Nanobody substitutions against a DUF5329 domain-containing protein

The target, a DUF5329 domain-containing protein, had this sequence: MQKMILPALLLSVFTSAQAITPQADGEVQQLLSFVGKSQCTFIRSGSSYSAKEAQDHLSMKYGKAKDKISSSEDFINEVASKSYLTGKPYSVQCPKTSEQPAKNWLNTELKRLRGAQKS

The starting binder, a nanobody, had this one: EVQLVESGGGLVQAGGSLRLSCAASGRTSSIDVMGWFRQAPGKERTFVARIRLSDGSTYYADSVKGRFTISRDNAKNTVYLQMNSLKPEDTAIYYCAAETDDWRLKSDVYWGQGTQVTVSS

Predicted starting complex, target first:
């Protein structure tokens, strides 16, 4: 790709597709904190894990994946909601609620975080 | 932790066959799925096949269905990839992968070092 065809602004767009932005990293850190502070039980393959165990595990997965994802949506979709090889979904069960996919639960929180920033 | 060692790669003529092996060691009781990925020069690593160790169920990439067969020997903690009707497009480094079902381990996916498969025309 020729430099003179790409204004300096477009060059930064190409490289950012390979790396998470500071804003997206901040959102992921808030999601990980939300997991750890929850009173929810996290379920993978029929085994249950505490909120702290889930936070620690998902933080480890994030650290290994962050140079391969570019957004907090990518974190939810590819890292925090399912197993890597099979795509088998993780579940979460919070007090007073039924078990639900972790993907749905985290997406709801992401929307809440972004909505709060507008006010 | 889990270690994976691939073997069986090599040079083969188009239309030929190879059998890859992947032996697992370490915390193998926590492995629920094993599989194969491949990476051609200058390309991303792509899925080839996987097998669930508990029930033997398999899943294949469309590009290899009917030509490749994944199988297991749980007593040896080993999976195999039988590759038949090989094409030049199958030339790649083949990586074994294992996914564990225990979130208390330091990783959820473990990789081997890879074995080269080269298919000449």
């Amino acid at each position: 790709m020729q430099k003179m065809i790409l204004p300096a602004l477009l060059l930064s767009v190409f490289t950012s597709a390979q790396a998470i932005t500071p804003q997206a990293d901040g959102e992921v850190q808030q999601l990980l904190s939300f997991v750890g502070k929850s009173q929810c039980t996290f379920i993978r393959s029929g085994s249950s894990y505490s909120a702290k165990e889930a936070q620690d595990h998902l933080s480890m997965k994030y650290g290994k994946a962050k140079d391969k994802i570019s957004s907090s949506e990518d974190f939810i979709n590819e890292v925090a909601s399912k197993s890597y090889l099979t795509g088998k979904p993780y579940s979460v069960q919070c007090p007073k609620t039924s078990e639900q996919p972790a993907k749905n639960w985290l997406n709801t929180e992401l929307k809440r975080l972004r909505g709060a920033q507008k006010s | 932790e889990v270690q994976l060692v691939e073997s069986g790669g090599g040079l083969v003529q188009a239309g030929g066959s190879l059998r890859l092996s992947c032996a697992a060691s370490g915390r193998t009781s926590s492995i629920d799925v094993m599989g194969w990925f491949r990476q051609a020069p200058g390309k991303e690593r792509t899925f080839v096949a996987r097998i669930r160790l508990s029930d033997g169920s398999t899943y294949y990439a469309d590009s290899v269905k009917g030509r490749f067969t994944i199988s297991r020997d749980n007593a040896k903690n080993t999976v195999y990839l039988q590759m038949n009707s090989l094409k030049p497009e199958d030339t790649a480094i083949y990586y074994c992968a294992a996914e564990t079902d225990d979130w208390r381990l330091k990783s959820d996916v473990y990789w081997g070092q890879g074995t080269q498969v080269t298919v000449s025309s």

Numbering runs sequentially along each chain, not by an antibody scheme. The target site spanned R44 to Y49, a helical face including D56, H57, M60, K61 and K64, and a loop from S83 to Y90. The binder approached it mainly through CDR3, with help from CDR1, CDR2 and the framework. All structures and binding outcomes here were computed, and none was measured. Each candidate was made from the working design, the best so far, and compared with it.

The first candidate, D102Y in CDR3, was predicted to bind less strongly than the starting design. The aspartate had only grazed target Y49. The tyrosine variant had no reliable pose, so contacts could not explain the loss.

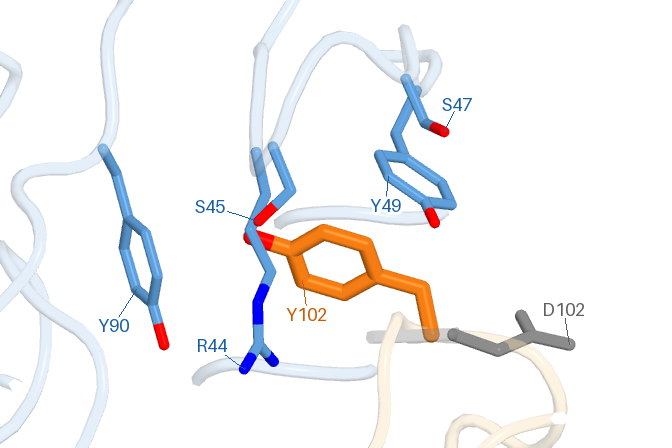
D102Y on the earlier pose near target R44, Y49 and Y90, with the old side chain gray, the new one orange and target residues blue. Each close-up shows one of several predicted models, with close polar atoms joined by dashes; the text counts only contacts that most of the models share.

In predicted binding, D108E in CDR3 was a step backward. The aspartate had packed against target H57 and K61, forming a salt bridge with K61. Glutamate kept the charge but gave no dependable pose, and its extra length may have fitted this arrangement poorly.

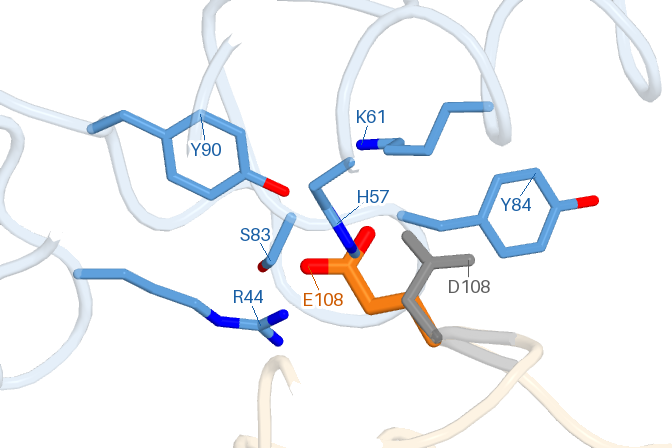
D108E on the earlier pose, near target H57, K61 and Y84.

Together, V33G in CDR1 and A98I, W103L and K106W in CDR3 left predicted binding about where it was. Glycine loosened the packing on target L85 and T86, while positions 98 and 106 stayed peripheral. Leucine kept the tryptophan's contacts with target R44, Y49 and H57 but lost A54 and Y90. New contacts, including a salt bridge from binder D32 to target K88, may have compensated. The working design stayed unchanged.

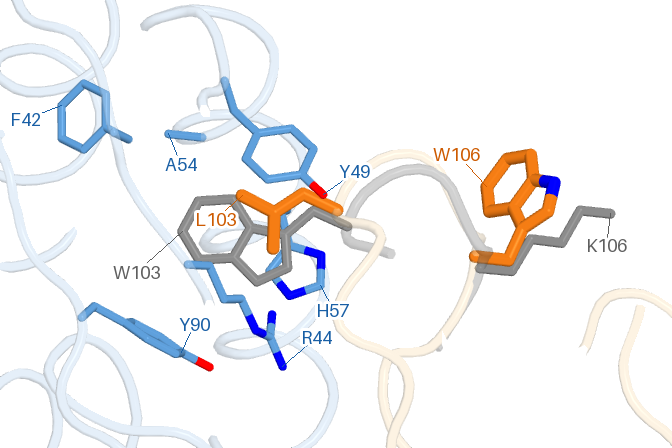
W103L and K106W, with target R44, Y49, H57 and Y90.

The model suggested that E99T in CDR3 hindered recognition. The glutamate had formed a salt bridge with target R44 and hydrogen bonds to the backbone of target Y84 and L85. Threonine, short and neutral, probably could not replace these, although its pose was uncertain.

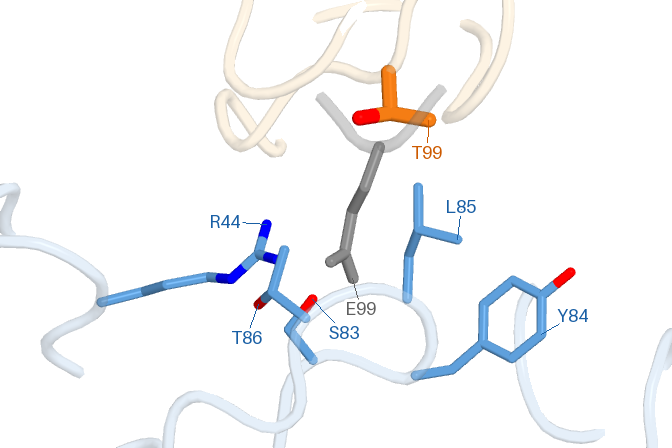
E99T beside target R44, S83, Y84 and L85.

With D101Q in CDR3, the binder was expected to hold the target about as tightly as before. The aspartate had bonded to target Y49 through its backbone, which need not depend on the side chain. The variant lacked a trustworthy pose, making the tie hard to interpret, and it was not kept.

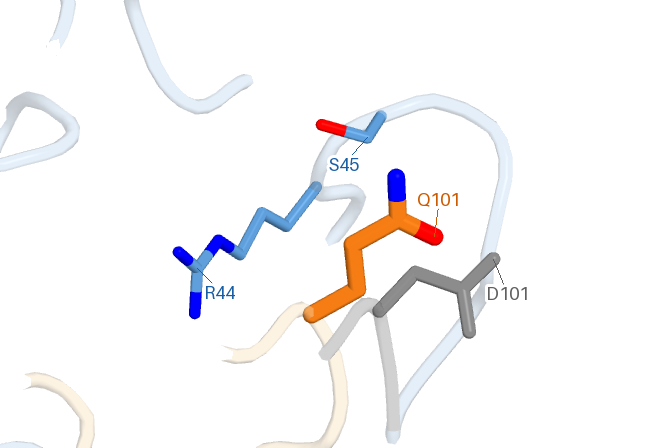
D101Q near target R44 and S45.

The candidate combining R50Y in CDR2 with D101Q, W103A and D108E was predicted to bind far more strongly, and it became the working design. The pose shifted. Alanine gave up the tryptophan's broad contacts and rested on target D56, while binder Q101 now packed on target R44, Y49 and H57 and hydrogen-bonded to R44 and H57. Binder E108 kept the K61 salt bridge, packed on target Y84 and hydrogen-bonded to Y90. Binder Y50 touched target K88 as well as T86, and binder E99 traded its R44 salt bridge for a hydrogen bond to target S83.

Neither D101Q nor D108E had helped alone. Removing the tryptophan may have made room for the glutamine, but no single substitution could be credited.

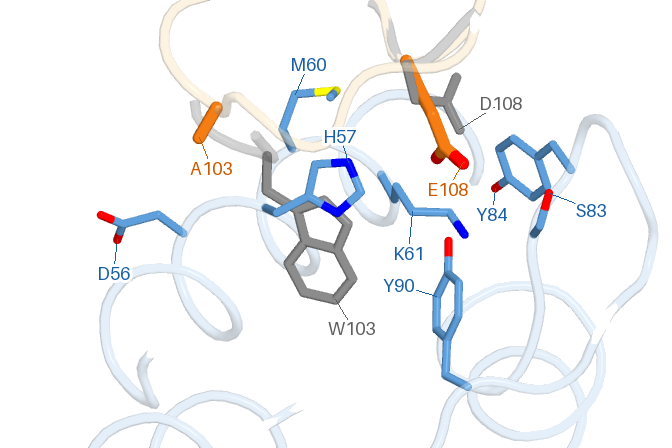
W103A and D108E, with the old binder laid onto the new pose, near target D56, H57, K61 and Y90.

For computed binding, L105N in CDR3 was an improvement, and it was carried forward. Both side chains only brushed target M60. Elsewhere, binder V33 gained packing on target L85, and binder E108 gained a hydrogen bond to target H57. The benefit may therefore have been indirect, through the shape of the loop.

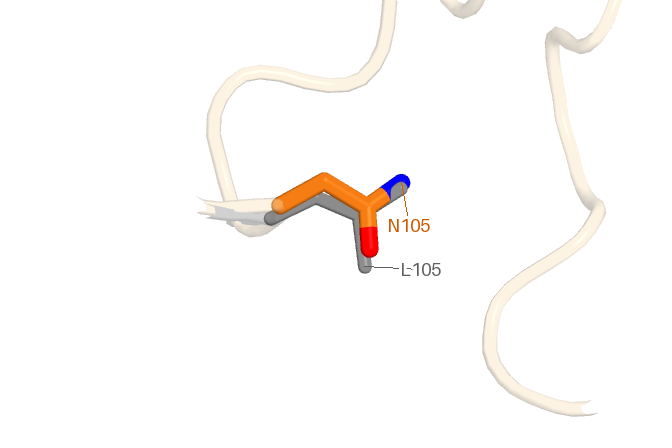
L105N, with no target residue close enough to draw.

S30D in CDR1 sharply reduced predicted binding. Serine had lightly touched target Y49, whereas aspartate made no steady contact, and the bond from binder E108 to target H57 disappeared. These small changes did not readily explain so large a loss.

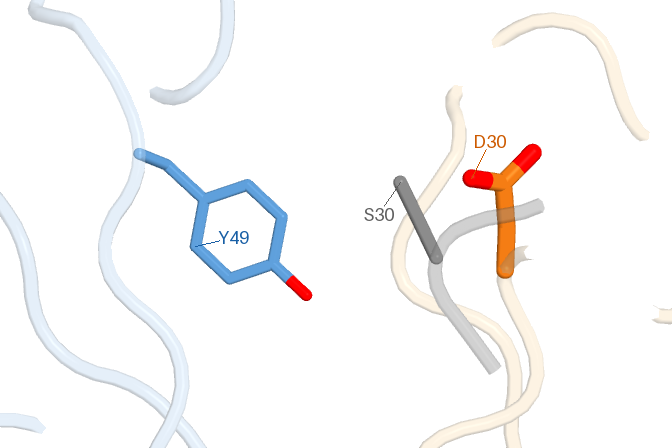
S30D near target Y49.

Modelling suggested that S30Y, E99L, Q101N and E108I together greatly hindered recognition, and no reliable pose emerged. Leucine and isoleucine could not supply the glutamates' side-chain bonds to target S83, H57, K61 and Y90, and asparagine shortened the reach toward H57. Any of these changes, or the tyrosine, could have contributed.

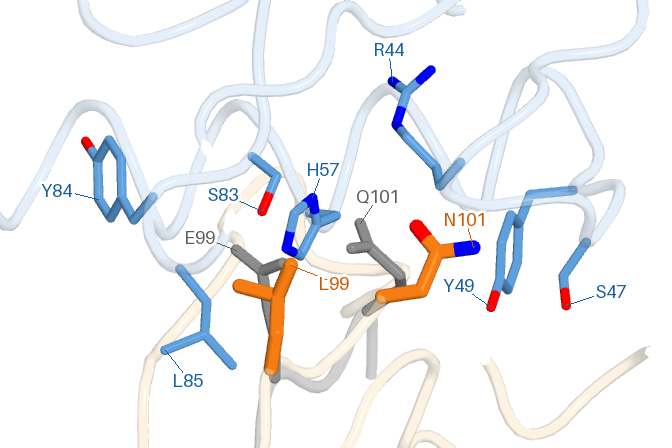
E99L and Q101N on the earlier pose, near target R44, H57, S83 and L85.

With Y50L, the binder was expected to hold the target much more loosely. Tyrosine had packed on target T86. Leucine touched both L85 and T86, but binder E108 lost its bond to target H57. The aromatic ring may have supported the overall pose in a way that leucine could not.

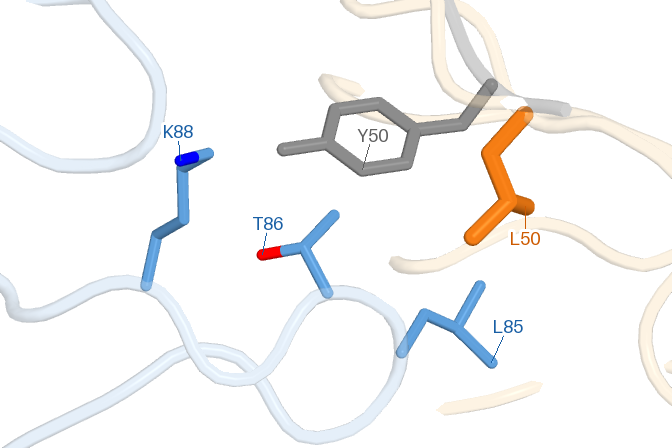
Y50L beside target L85, T86 and K88.

The reversion A103W was predicted to bind far less strongly than the working design. Where alanine had touched target D56, tryptophan spread over target F42, R44, Y49, A54, H57 and Y90. The pose shifted, restoring binder E99's salt bridge with target R44 but breaking the contacts of binder R52 and S54 with target S45. The ring probably competed with binder Q101 for the same surface. Broader contact at one position had not made a better design.

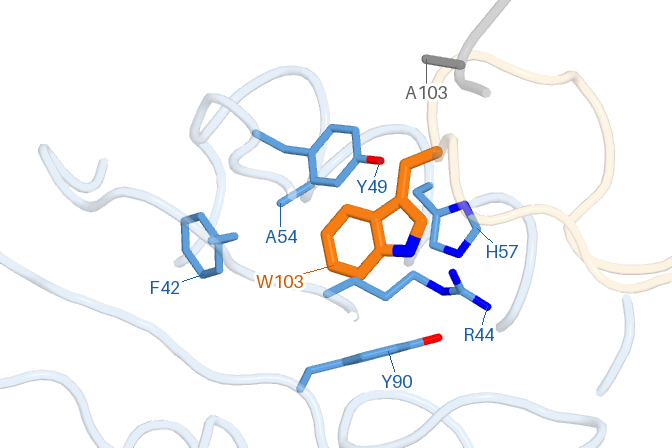
A103W, with the old binder laid onto the new pose, among target R44, Y49, H57 and Y90.

In predicted binding, the set Y50R, Q101D, K106P and E108D was a long step backward, with no dependable pose. It restored the starting residues at 50, 101 and 108 without the tryptophan that had accompanied them. Proline also lacks an amide hydrogen and could have disturbed binder K106's backbone bond to target K64. These effects could not be separated.

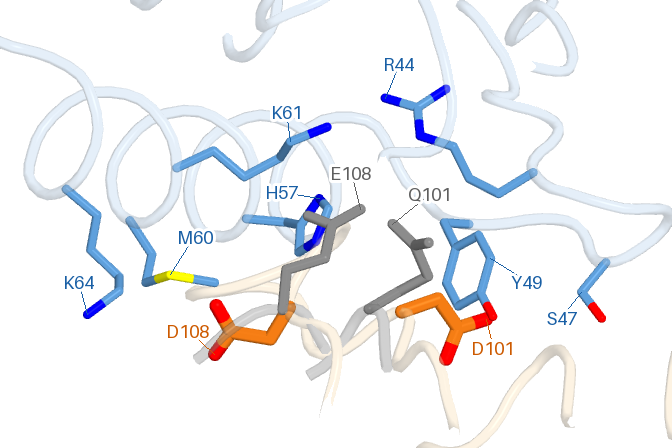
E108D and Q101D on the earlier pose, near target R44, Y49, H57 and K61.

Y50E cut computed binding steeply and left the pose unresolved. Despite the nearby positive charge of target K88, glutamate did not replace the tyrosine's packing on T86. As with leucine, the missing ring was a plausible cause.

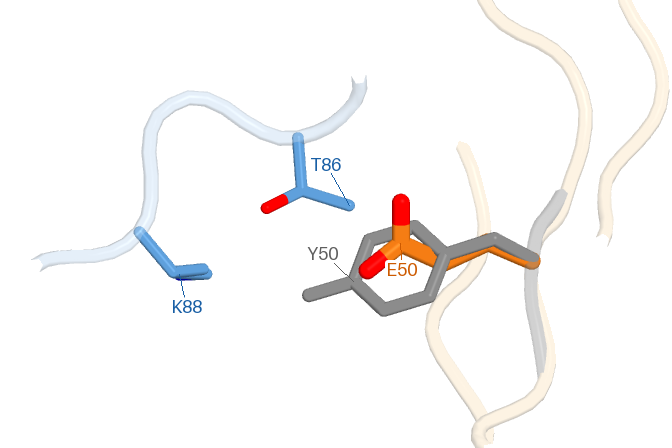
Y50E on the earlier pose, near target T86 and K88.

The model indicated that D102W greatly hindered recognition. Aspartate had hardly touched target H57, but tryptophan covered target R44, Y49, A54, H57 and Y90, much as it had from position 103. Again binder E99 paired with target R44, and binder S54 lost its bond to the backbone of target S45. A large ring on this patch seemed to pull the interface toward its starting arrangement.

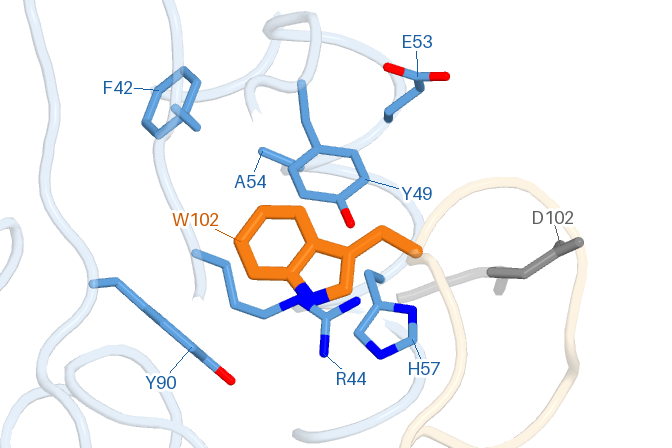
D102W among target R44, Y49, H57 and Y90.

With A97L, at the base of CDR3, the binder was expected to bind far more loosely. Alanine had packed against target L85, as had binder V33 and F37. Leucine may have overfilled that space, though there was no reliable pose to confirm it.

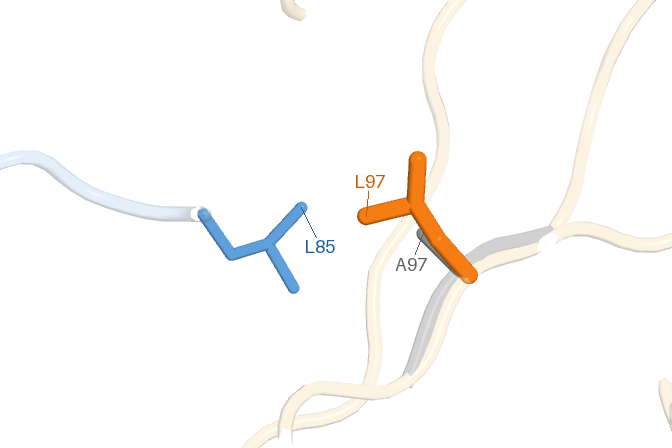
A97L on the earlier pose, beside target L85.

The D102Q variant was predicted to bind much less strongly and could not be placed with confidence. The aspartate's faint contact with target H57 did not explain this. Since tyrosine and tryptophan had also lost ground, its small size or charge may have helped shape CDR3.

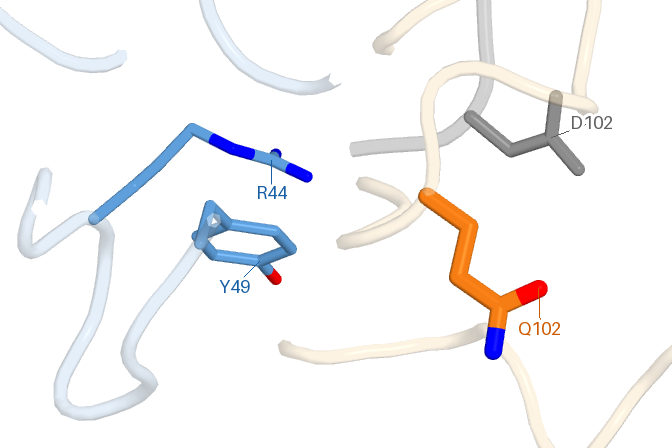
D102Q on the earlier pose, near target R44 and Y49.

In predicted binding, T100N in CDR3 was an improvement, and it was kept. Threonine and asparagine both bonded to target H57 through their backbone, so the contacts did not account for the gain. Asparagine may simply have suited the loop's conformation better.

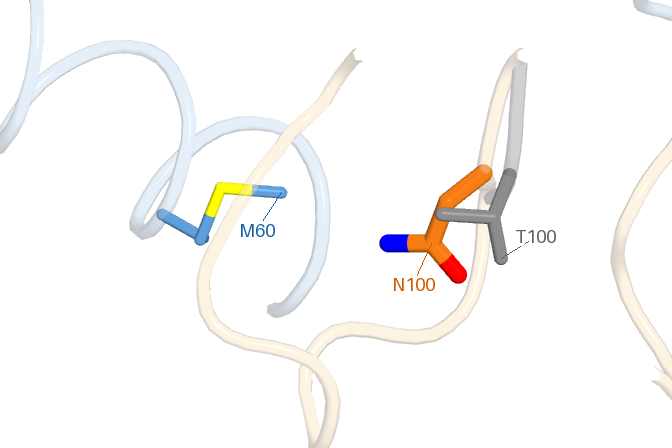
T100N near target M60.

That candidate was the best overall, with a confidently modelled interface and far better predicted binding than the start. It carried R50Y, T100N, D101Q, W103A, L105N and D108E, giving this sequence: EVQLVESGGGLVQAGGSLRLSCAASGRTSSIDVMGWFRQAPGKERTFVAYIRLSDGSTYYADSVKGRFTISRDNAKNTVYLQMNSLKPEDTAIYYCAAENQDARNKSEVYWGQGTQVTVSS

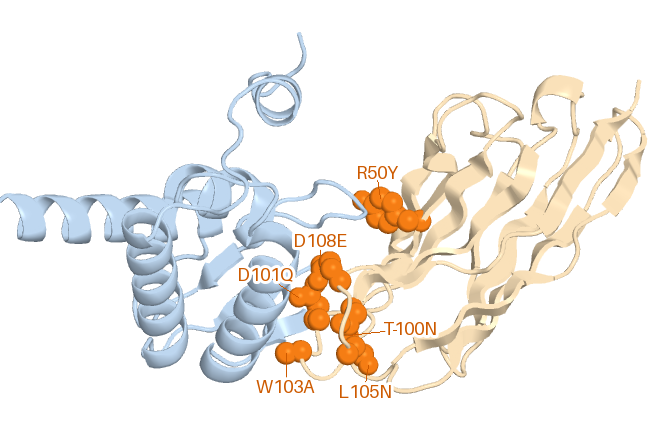
The final complex, with the target pale blue, the binder pale orange and the side chains that differ from the start as orange spheres.

For this target, the predictions favored a nonpolar seat for target L85, built from binder V33, F37, V109, W111 and a small A97, with tyrosine at 50 against target T86. Around it they favored long polar side chains on the binder: E99 bonding to target S83 and the Y84 backbone, Q101 reaching target R44 and H57, and E108 engaging target H57, K61 and Y90. Q101 and E108 were favored as part of a set with Y50 and a small A103. Binder D32, R52 and S54 lay against target S45.

Away from the main side-chain contacts, the predictions preferred asparagine at binder positions 100 and 105, aspartate at 102 and serine at 30. In the final arrangement they disfavored tryptophan at 102 or 103, however much surface it covered, as well as extra bulk at 97, a non-aromatic residue at 50 and an acid at 30.